Designing a minibinder for a Streptomyces DUF6907 domain-containing protein

The target, a DUF6907 domain-containing protein from Streptomyces: MVATTRPKIEAGRHPLIKNLSSPESRYRMTVAIPSPSGERLVPASVRGQIVHVSCPDWCVVDHAAADEHHLEDVSHLGKQLSMTAPVGLTGSEDVLVAHVSQWPFSGETHPYLALDATGCGEFSELTKVQALAFADQLVAHAAQLRALAASITD

The starting binder: GIEERIDELVEELKEAEEGYEEIIYDFFFELIDEGYDREEMRGAFKEAHQKILEKLKGASKEKREETLAALREVQKMAFAKLEKLKRRRQ

Predicted structure:
């Protein structure tokens, strides 16, 4: 999930500030102990100020670079899955766009699968059960599409 | 109504030589500011897509493709904005 992405017009955002990278931290970590939840504290920019947020291992967002206007706009996005489908006469578009998503500071905070089936930019929120059920539907549909394609006469 | 406003948008796009994304952006983000919800916006984008296909049949292939690409980009931006607005109201 990304905010409005207009080219170059929004280049006036605050620069990234990484003031916690001091080489003189108060003690040396002797062992990198994973967080019990699989999460880590990372810097995030909110109105140009650095706050630290809990960020799950699957999140690929550079929260310091994103610079959100409100804490509630900070979100975790996983690696994106998509497929290219033909559109119109000669074009193509990404469809079945999906990633794990979570809004830790806004309403319900459970992770879910964000799914944009049509590529229009509108994401549905699927629970794990719903996402697995939809995946099953895709497998079945793909089998039927193969059969349909095989029926085309040359 | 909204159908007439979309007709006017498409006529503006037909006459334009460039800047399609900005024209489309200004139109749909004004609808968001006016309080159109997710379902209304989905319908408006669908209608705009259909009317571009119908009314720009006579335009160059390049113009048709650029206009539709611009519409898709604005649509992605609009729904991203609508998602953030929904989250703030919860």
């Amino acid at each position: 999930m990304v905010a409005t992405t207009r080219p170059k017009i929004e280049a006036g955002r605050h620069p990234l500030i990484k003031n916690l990278s001091s080489p003189e931290s108060r003690y040396r970590m002797t062992v990198a102990i994973p967080s019990p939840s699989g999460e880590r504290l990372v810097p995030a920019s909110v109105r140009g100020q650095i706050v630290h947020v809990s960020c799950p291992d699957w999140c690929v967002v550079d929260h310091a670079a994103a610079d959100e206007h409100h804490l509630e706009d900070v979100s975790h996005l996983g690696k994106q899955l998509s497929m290219t489908a033909p559109v119109g006469l000669t074009g193509s578009e990404d469809v079945l766009v999906a990633h794990v998503s979570q809004w830790p500071f806004s309403g319900e905070t459970h992770p879910y699968l964000a799914l944009d089936a049509t590529g229009c930019g509108e994401f549905s929120e699927l629970t794990k059960v719903q996402a697995l059920a939809f995946a099953d539907q895709l497998v079945a549909h793909a089998a039927q599409l193969r059969a349909l394609a095989a029926s085309i006469t040359d | 109504g909204i159908e007439e406003r979309i007709d006017e948008l498409v006529e503006e796009l037909k006459e334009a030589e460039e800047g399609y994304e900005e024209i489309i952006y200004d139109f749909f983000f004004e609808l968001i500011d006016e309080g159109y919800d997710r379902e209304e916006m989905r319908g408006a984008f669908k209608e705009a897509h259909q009317k571009i296909l119908e009314k720009l049949k006579g335009a160059s292939k390049e113009k048709r493709e650029e206009t539709l690409a611009a519409l898709r980009e604005v649509q992605k931006m609009a729904f991203a904005k609508l998602e953030k607005l929904k989250r703030r109201r919860q």

Every structure and binding effect described here is predicted by computation, not measured.

Trial 1. R72P, in the binder's fourth helix, is predicted to be harmless but no improvement. Arginine packs against target E93 and forms a salt bridge with it; proline keeps no steady contact. The binder shifts, and its Y25 leaves target R6. These losses do not explain the unchanged outcome. The starting design remains the baseline.

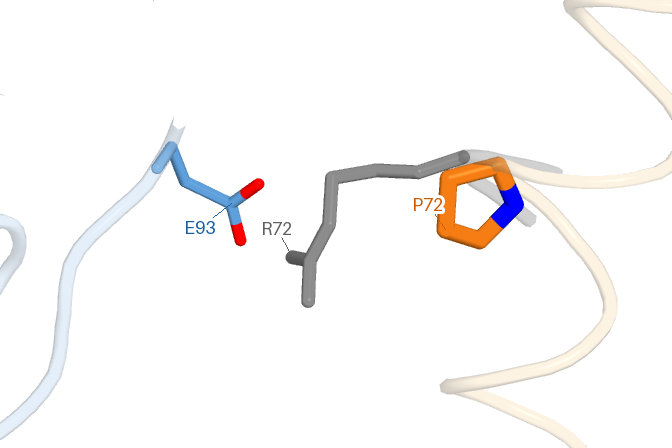
R72P beside target E93, with the old side chain gray, the new one orange and target residues blue. In every panel, a dashed line is a polar contact in that particular model; the discussion ignores those that don't recur across predictions.

Trial 2. E21K/R38H/R88L/Q90R is predicted to bind more weakly, and no reliable binding position emerges. In the baseline, binder R38 on helix 3 pairs with target E122, and R88 on helix 4 with target D73. Losing those positive charges is a plausible cause, since binder E21 and Q90 make little or no contact.

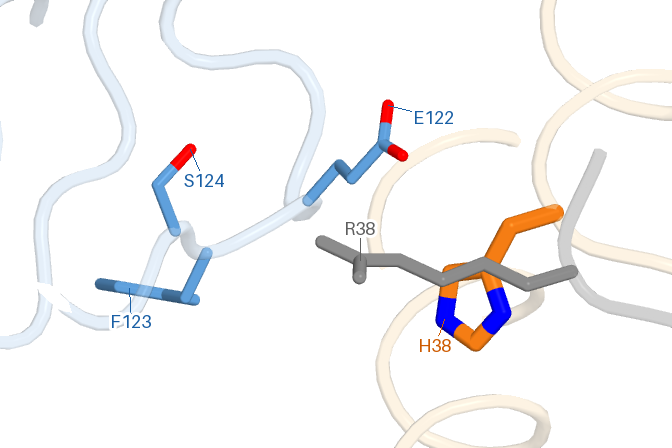
R38H with target E122, F123 and S124.

Trial 3. A80V is disfavored by the calculation. This helix 4 alanine has no steady target contact, and the variant cannot be placed reliably, so contacts offer no explanation. Valine is bulkier and a poorer helix former, either of which might matter.

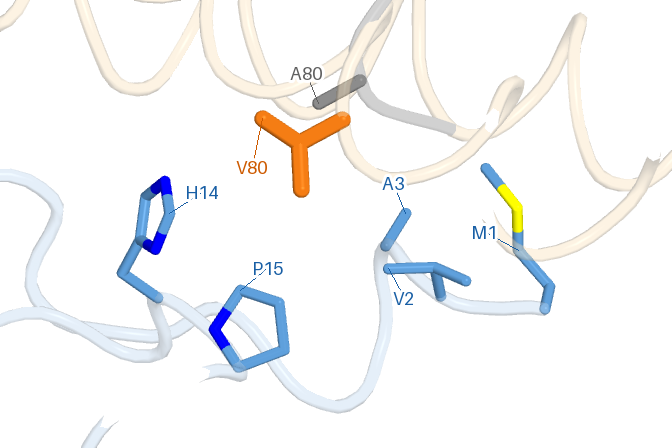
A80V with target M1, V2, A3, H14 and P15.

Trial 4. Q75S is predicted to bind more tightly. Glutamine, on helix 4, rests against target C120, whereas serine hydrogen-bonds to that residue's backbone. A short polar side chain seems to suit this glycine-rich loop, where the backbone is accessible. This design becomes the baseline.

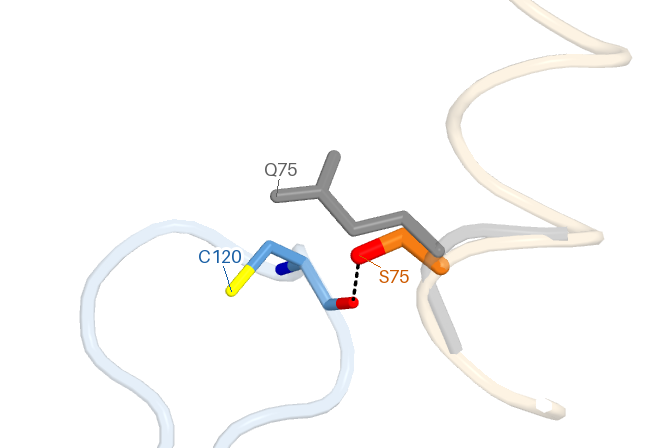
Q75S with target C120.

Trial 5. S75K/Q90Y is predicted to be very harmful, leaving the binder's placement uncertain. Long, charged lysine replaces the serine bonded to target C120, and tyrosine replaces the terminal glutamine lying against target G107. Either replacement could be responsible.

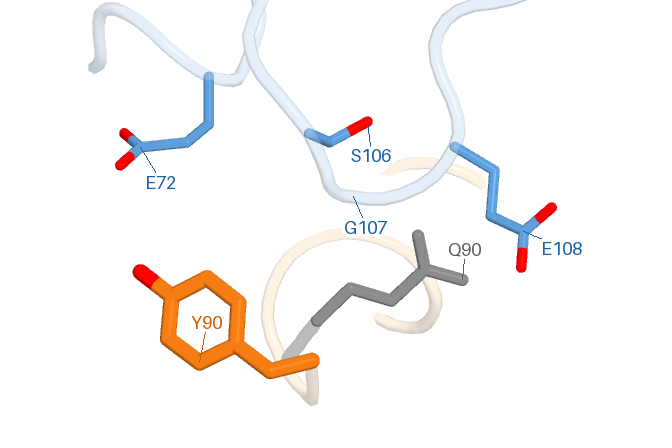
Q90Y with target E72, S106, G107 and E108.

Trial 6. E21Q/S75I/M77R/K84H is strongly disfavored, with no dependable model of the complex. Binder E21 and M77 have no steady contacts to lose. However, isoleucine lacks the serine hydroxyl, and mostly neutral histidine is a poor substitute for K84, which pairs with target E68 and lies against D73 and W103. Both losses may contribute.

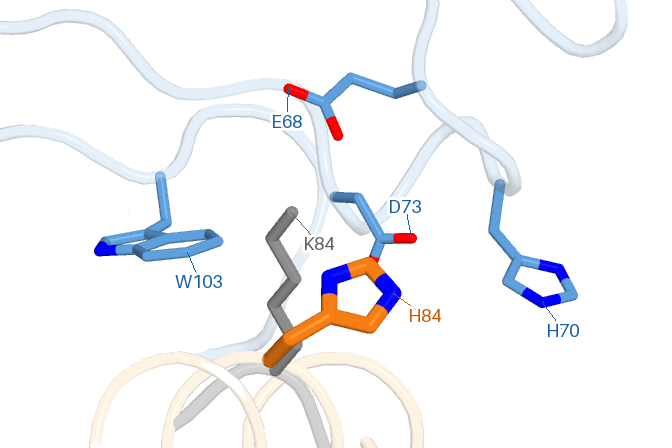
K84H, overlaid on the baseline's pose, with target E68, H70, D73 and W103.

Trial 7. E21M/K61E/F79L/R87Q is predicted to bind much more weakly, and its placement is unresolved. On helix 4, the replacements reverse the charge of K61, beside target L89 and T90, and remove the F79 ring from target G121 and E122. They also neutralize R87, which pairs with target E125 and contacts W103, S106 and Y112. Reduced positive charge probably suits this acidic surface poorly.

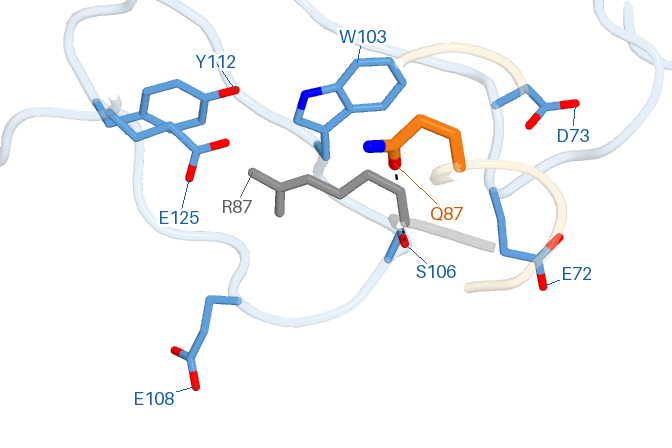
R87Q with target residues including W103, S106, Y112 and E125.

Trial 8. F79Y/Q90L is strongly favored by the calculation. Tyrosine keeps the ring against target G121 and E122. At the binder's tail, glutamine only rests on target G107, whereas L90 makes a backbone-to-backbone hydrogen bond with it and packs against E108. Better seating of the tail may explain the gain, though the replacements are not tested separately. Both enter the baseline.

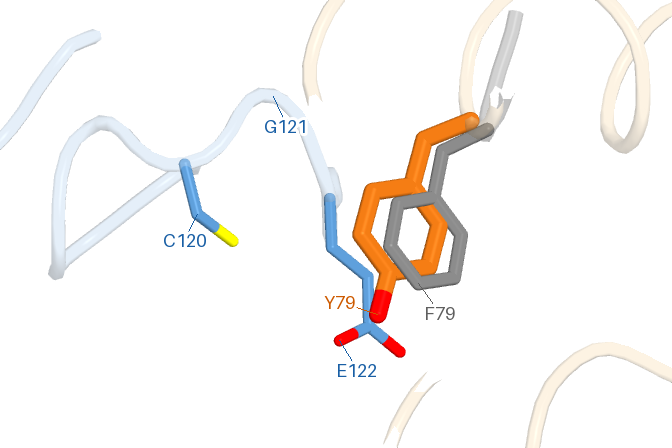
F79Y with target C120, G121 and E122.

Trial 9. I32V/M41L/K61R/S75Y is predicted to be very harmful, and yields no trustworthy placement. Binder I32 and M41, on helices 2 and 3, have no steady target contacts, and K61 now only grazes target L89. The likeliest suspect is the bulky tyrosine where serine bonds to target C120, although altered packing within the binder is also possible.

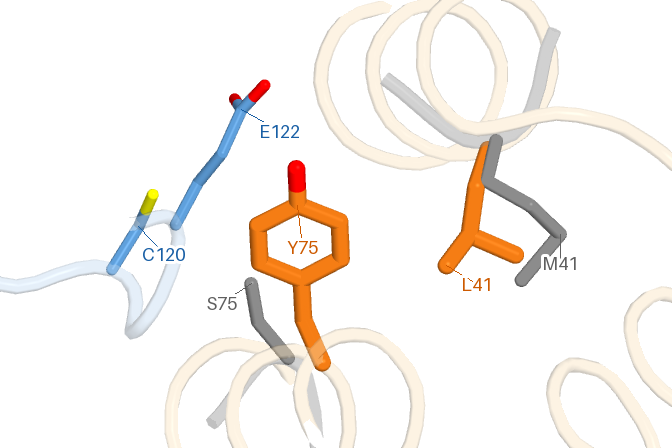
S75Y and M41L, overlaid on the baseline's pose, with target C120 and E122.

Trial 10. L90Y is predicted to bind more weakly. Tyrosine lies against target S106, giving up leucine's contacts with G107 and E108. Binder R87 also loses its hydrogen bond to the E108 backbone, while R72 gains one to the backbone of target D94. The larger ring apparently seats the tail less well on this loop.

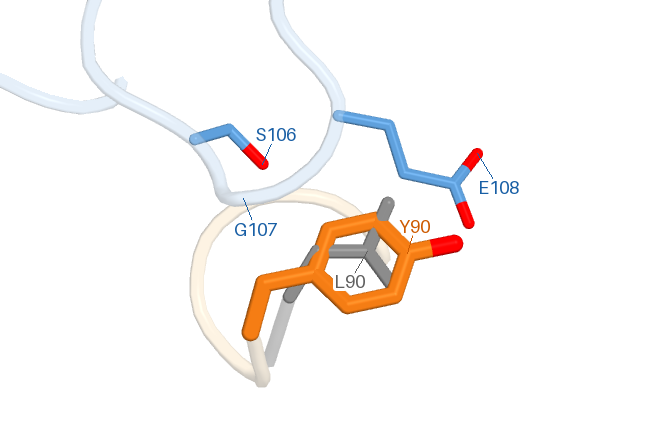
L90Y with target S106, G107 and E108.

Trial 11. The calculation strongly disfavors Y25R/K61R/Y79R/L90Q and cannot settle on a placement. Binder Y25 and K61 make little or no contact, so losing the ring at 79 and the leucine at 90 is the more likely cause. Adding positive charge is evidently not enough, even beside acidic target E122.

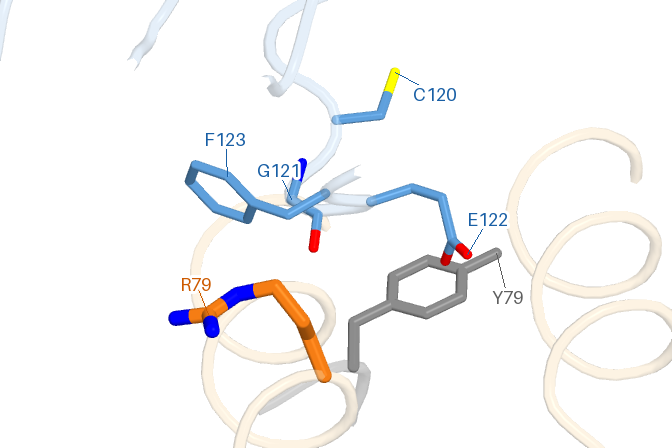
Y79R with target C120, G121, E122 and F123.

Trial 12. Y25E/E83I/K84Q/R87F is predicted to bind far more weakly, with no reliable complex to inspect. Binder E83, K84 and R87 all pack against target W103, and the two basic residues also pair with target E68 and E125, respectively. Neutral replacements might still cover the tryptophan, but cannot supply those salt bridges.

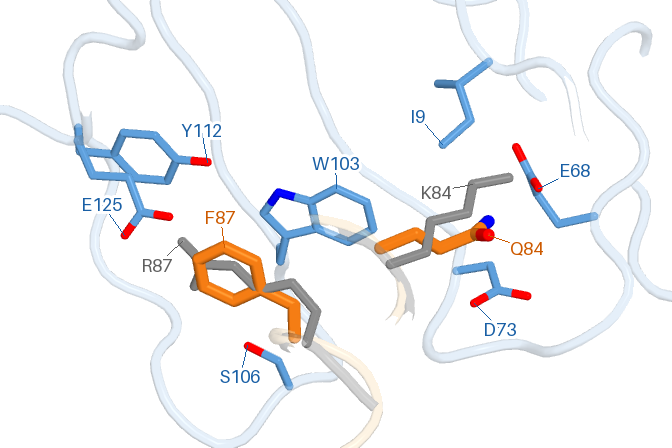
R87F and K84Q with target residues including E68, D73, W103 and E125.

Trial 13. R38E/Y79W/E83I/L90I is predicted to be harmful. W79 and I83 keep their predecessors' packing partners. E38, now charged like target E122, loses both that salt bridge and the hydrogen bond to the F123 backbone. I90 retains only packing on target G107, and the binder shifts, with R87 leaving target S106. The charge reversal and the looser tail are both plausible causes.

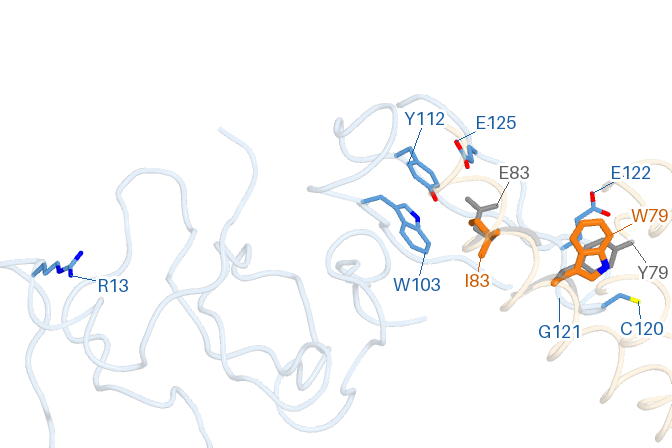
Y79W and E83I with target residues including W103, G121, E122 and E125.

Trial 14. E21L/E65Q/Y79H/A80V is strongly disfavored. Local contacts hardly change: H79 still covers target G121 and E122, Q65 on helix 4 grazes target L89 and T90, and L21 and V80 make no steady contact. The binder shifts, however, gaining contacts with target D94 and C120 while its R87 and L90 lose E108 and its R38 stops packing on E122. The contacts do not single out a responsible replacement.

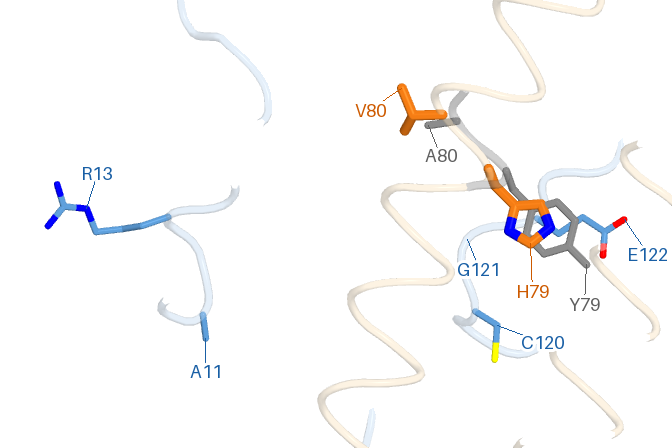
Y79H and A80V with target A11, R13, C120, G121 and E122.

Trial 15. D26E/S75K/M77K/L90Q is predicted to bind much more weakly, and its placement is uncertain. Binder D26 and M77 lack steady target contacts. The other replacements remove the serine at target C120 and the leucine at G107 and E108, probably loosening the hold on both loops.

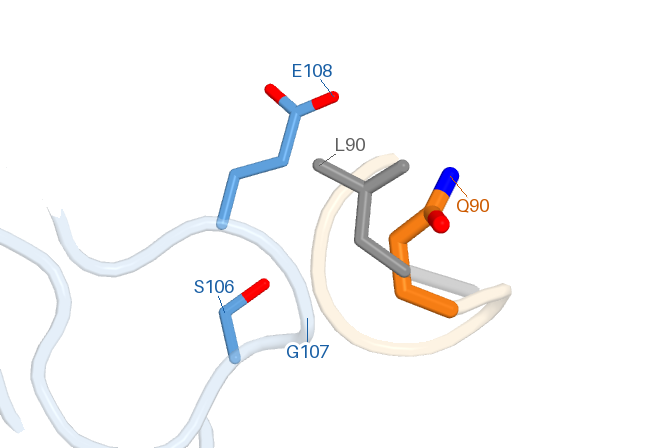
L90Q, overlaid on the baseline's pose, with target S106, G107 and E108.

Trial 16. E21M/K76E/Y79F/L90M is predicted to be very harmful. Position 21 stays out of contact, and F79 keeps the ring's packing. On helix 4, K76 makes a backbone hydrogen bond with target C120 and packs on G121, but E76 only brushes G121. M90 just rests on target G107, and the shifted binder loses its R72 bond to target T118 and its R87 packing on S106. Repulsion between E76 and nearby target glutamates may contribute.

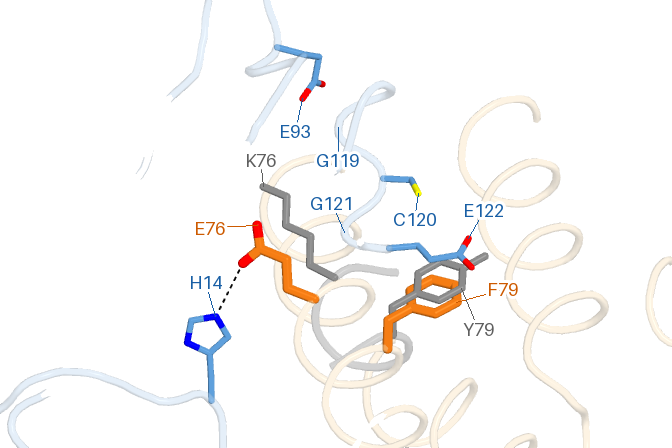
Y79F and K76E with target residues including E93, C120, G121 and E122.

Trial 17. K61Y/Y79W/K86R/R87K is predicted to bind more tightly. On helix 4, K86 only grazes target E125, whereas R86 forms a salt bridge with it. K87 keeps its own bridge to E125 and its contacts with W103 and S106, but drops arginine's hydrogen bonds to E108 and Y112. W79 still covers target G121 and E122, and Y61 only brushes T90. The binder shifts, costing its R38 the packing on E122 and the bond to F123. The added salt bridge and broader ring may outweigh these losses, though neither is isolated. All four replacements join the baseline.

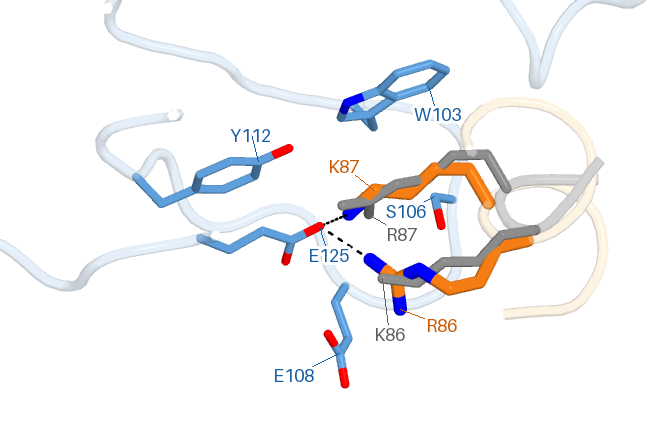
R87K and K86R with target W103, S106, E108, Y112 and E125.

Trial 18. Y25W/K84Y is strongly disfavored by the calculation. Y84 merely grazes target D73, losing lysine's salt bridge to E68 and packing on W103. On helix 2, Y25 only skims target K8, while W25 packs on I9. As the binder shifts, its D26 and F29 reach target R6 and its K76 pairs with E93, but E83 leaves W103 and K87 stops packing on S106. The new contacts apparently cannot replace the hold around W103.

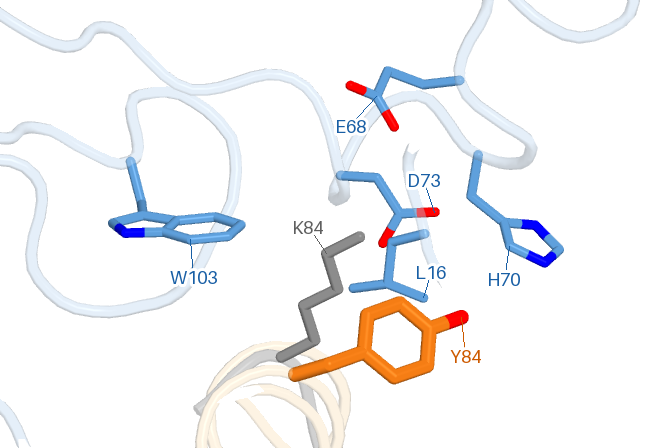
K84Y with target L16, E68, H70, D73 and W103.

The best design comes from trial 17. It carries K61Y/Q75S/F79W/K86R/R87K/Q90L and is predicted to bind far more tightly than the start, with a confidently modelled interface.

Final sequence: GIEERIDELVEELKEAEEGYEEIIYDFFFELIDEGYDREEMRGAFKEAHQKILEKLKGASYEKREETLAALREVSKMAWAKLEKLRKRRL

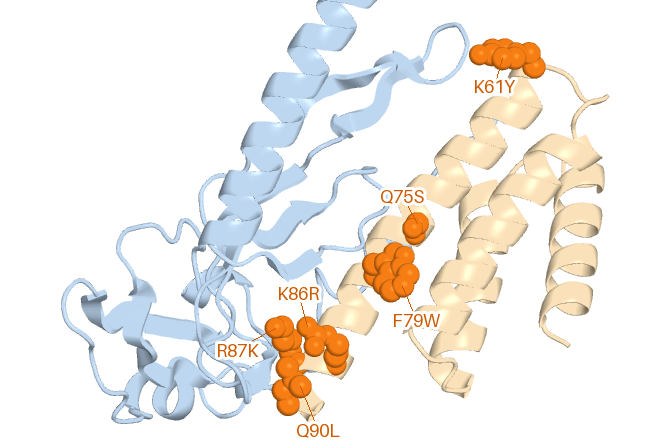
The final complex, with the target pale blue, the binder pale orange and side chains that differ from the start as orange spheres.

The predictions favor a binder whose fourth helix presents basic side chains to the target's acidic ones: K84 to E68, R86 and K87 to E125, and R88 to D73. On helix 3, R38 and R42 pair with target E122. Binder R72 pairs with target E93, but appears dispensable in the starting design.

Along the target's C120–E122 loop, the predictions favor a small serine at binder position 75, the retained K76 and a large aromatic ring at 79. Binder positions 83, 84 and 87 cover target W103, and leucine at 90 seats the tail on G107 and E108.

They disfavor valine at 80, tyrosine in place of L90, and combinations that enlarge S75 or remove the positive charge at 38, 76, 84, 87 or 88. Those last preferences are less certain, because they come from replacements made together.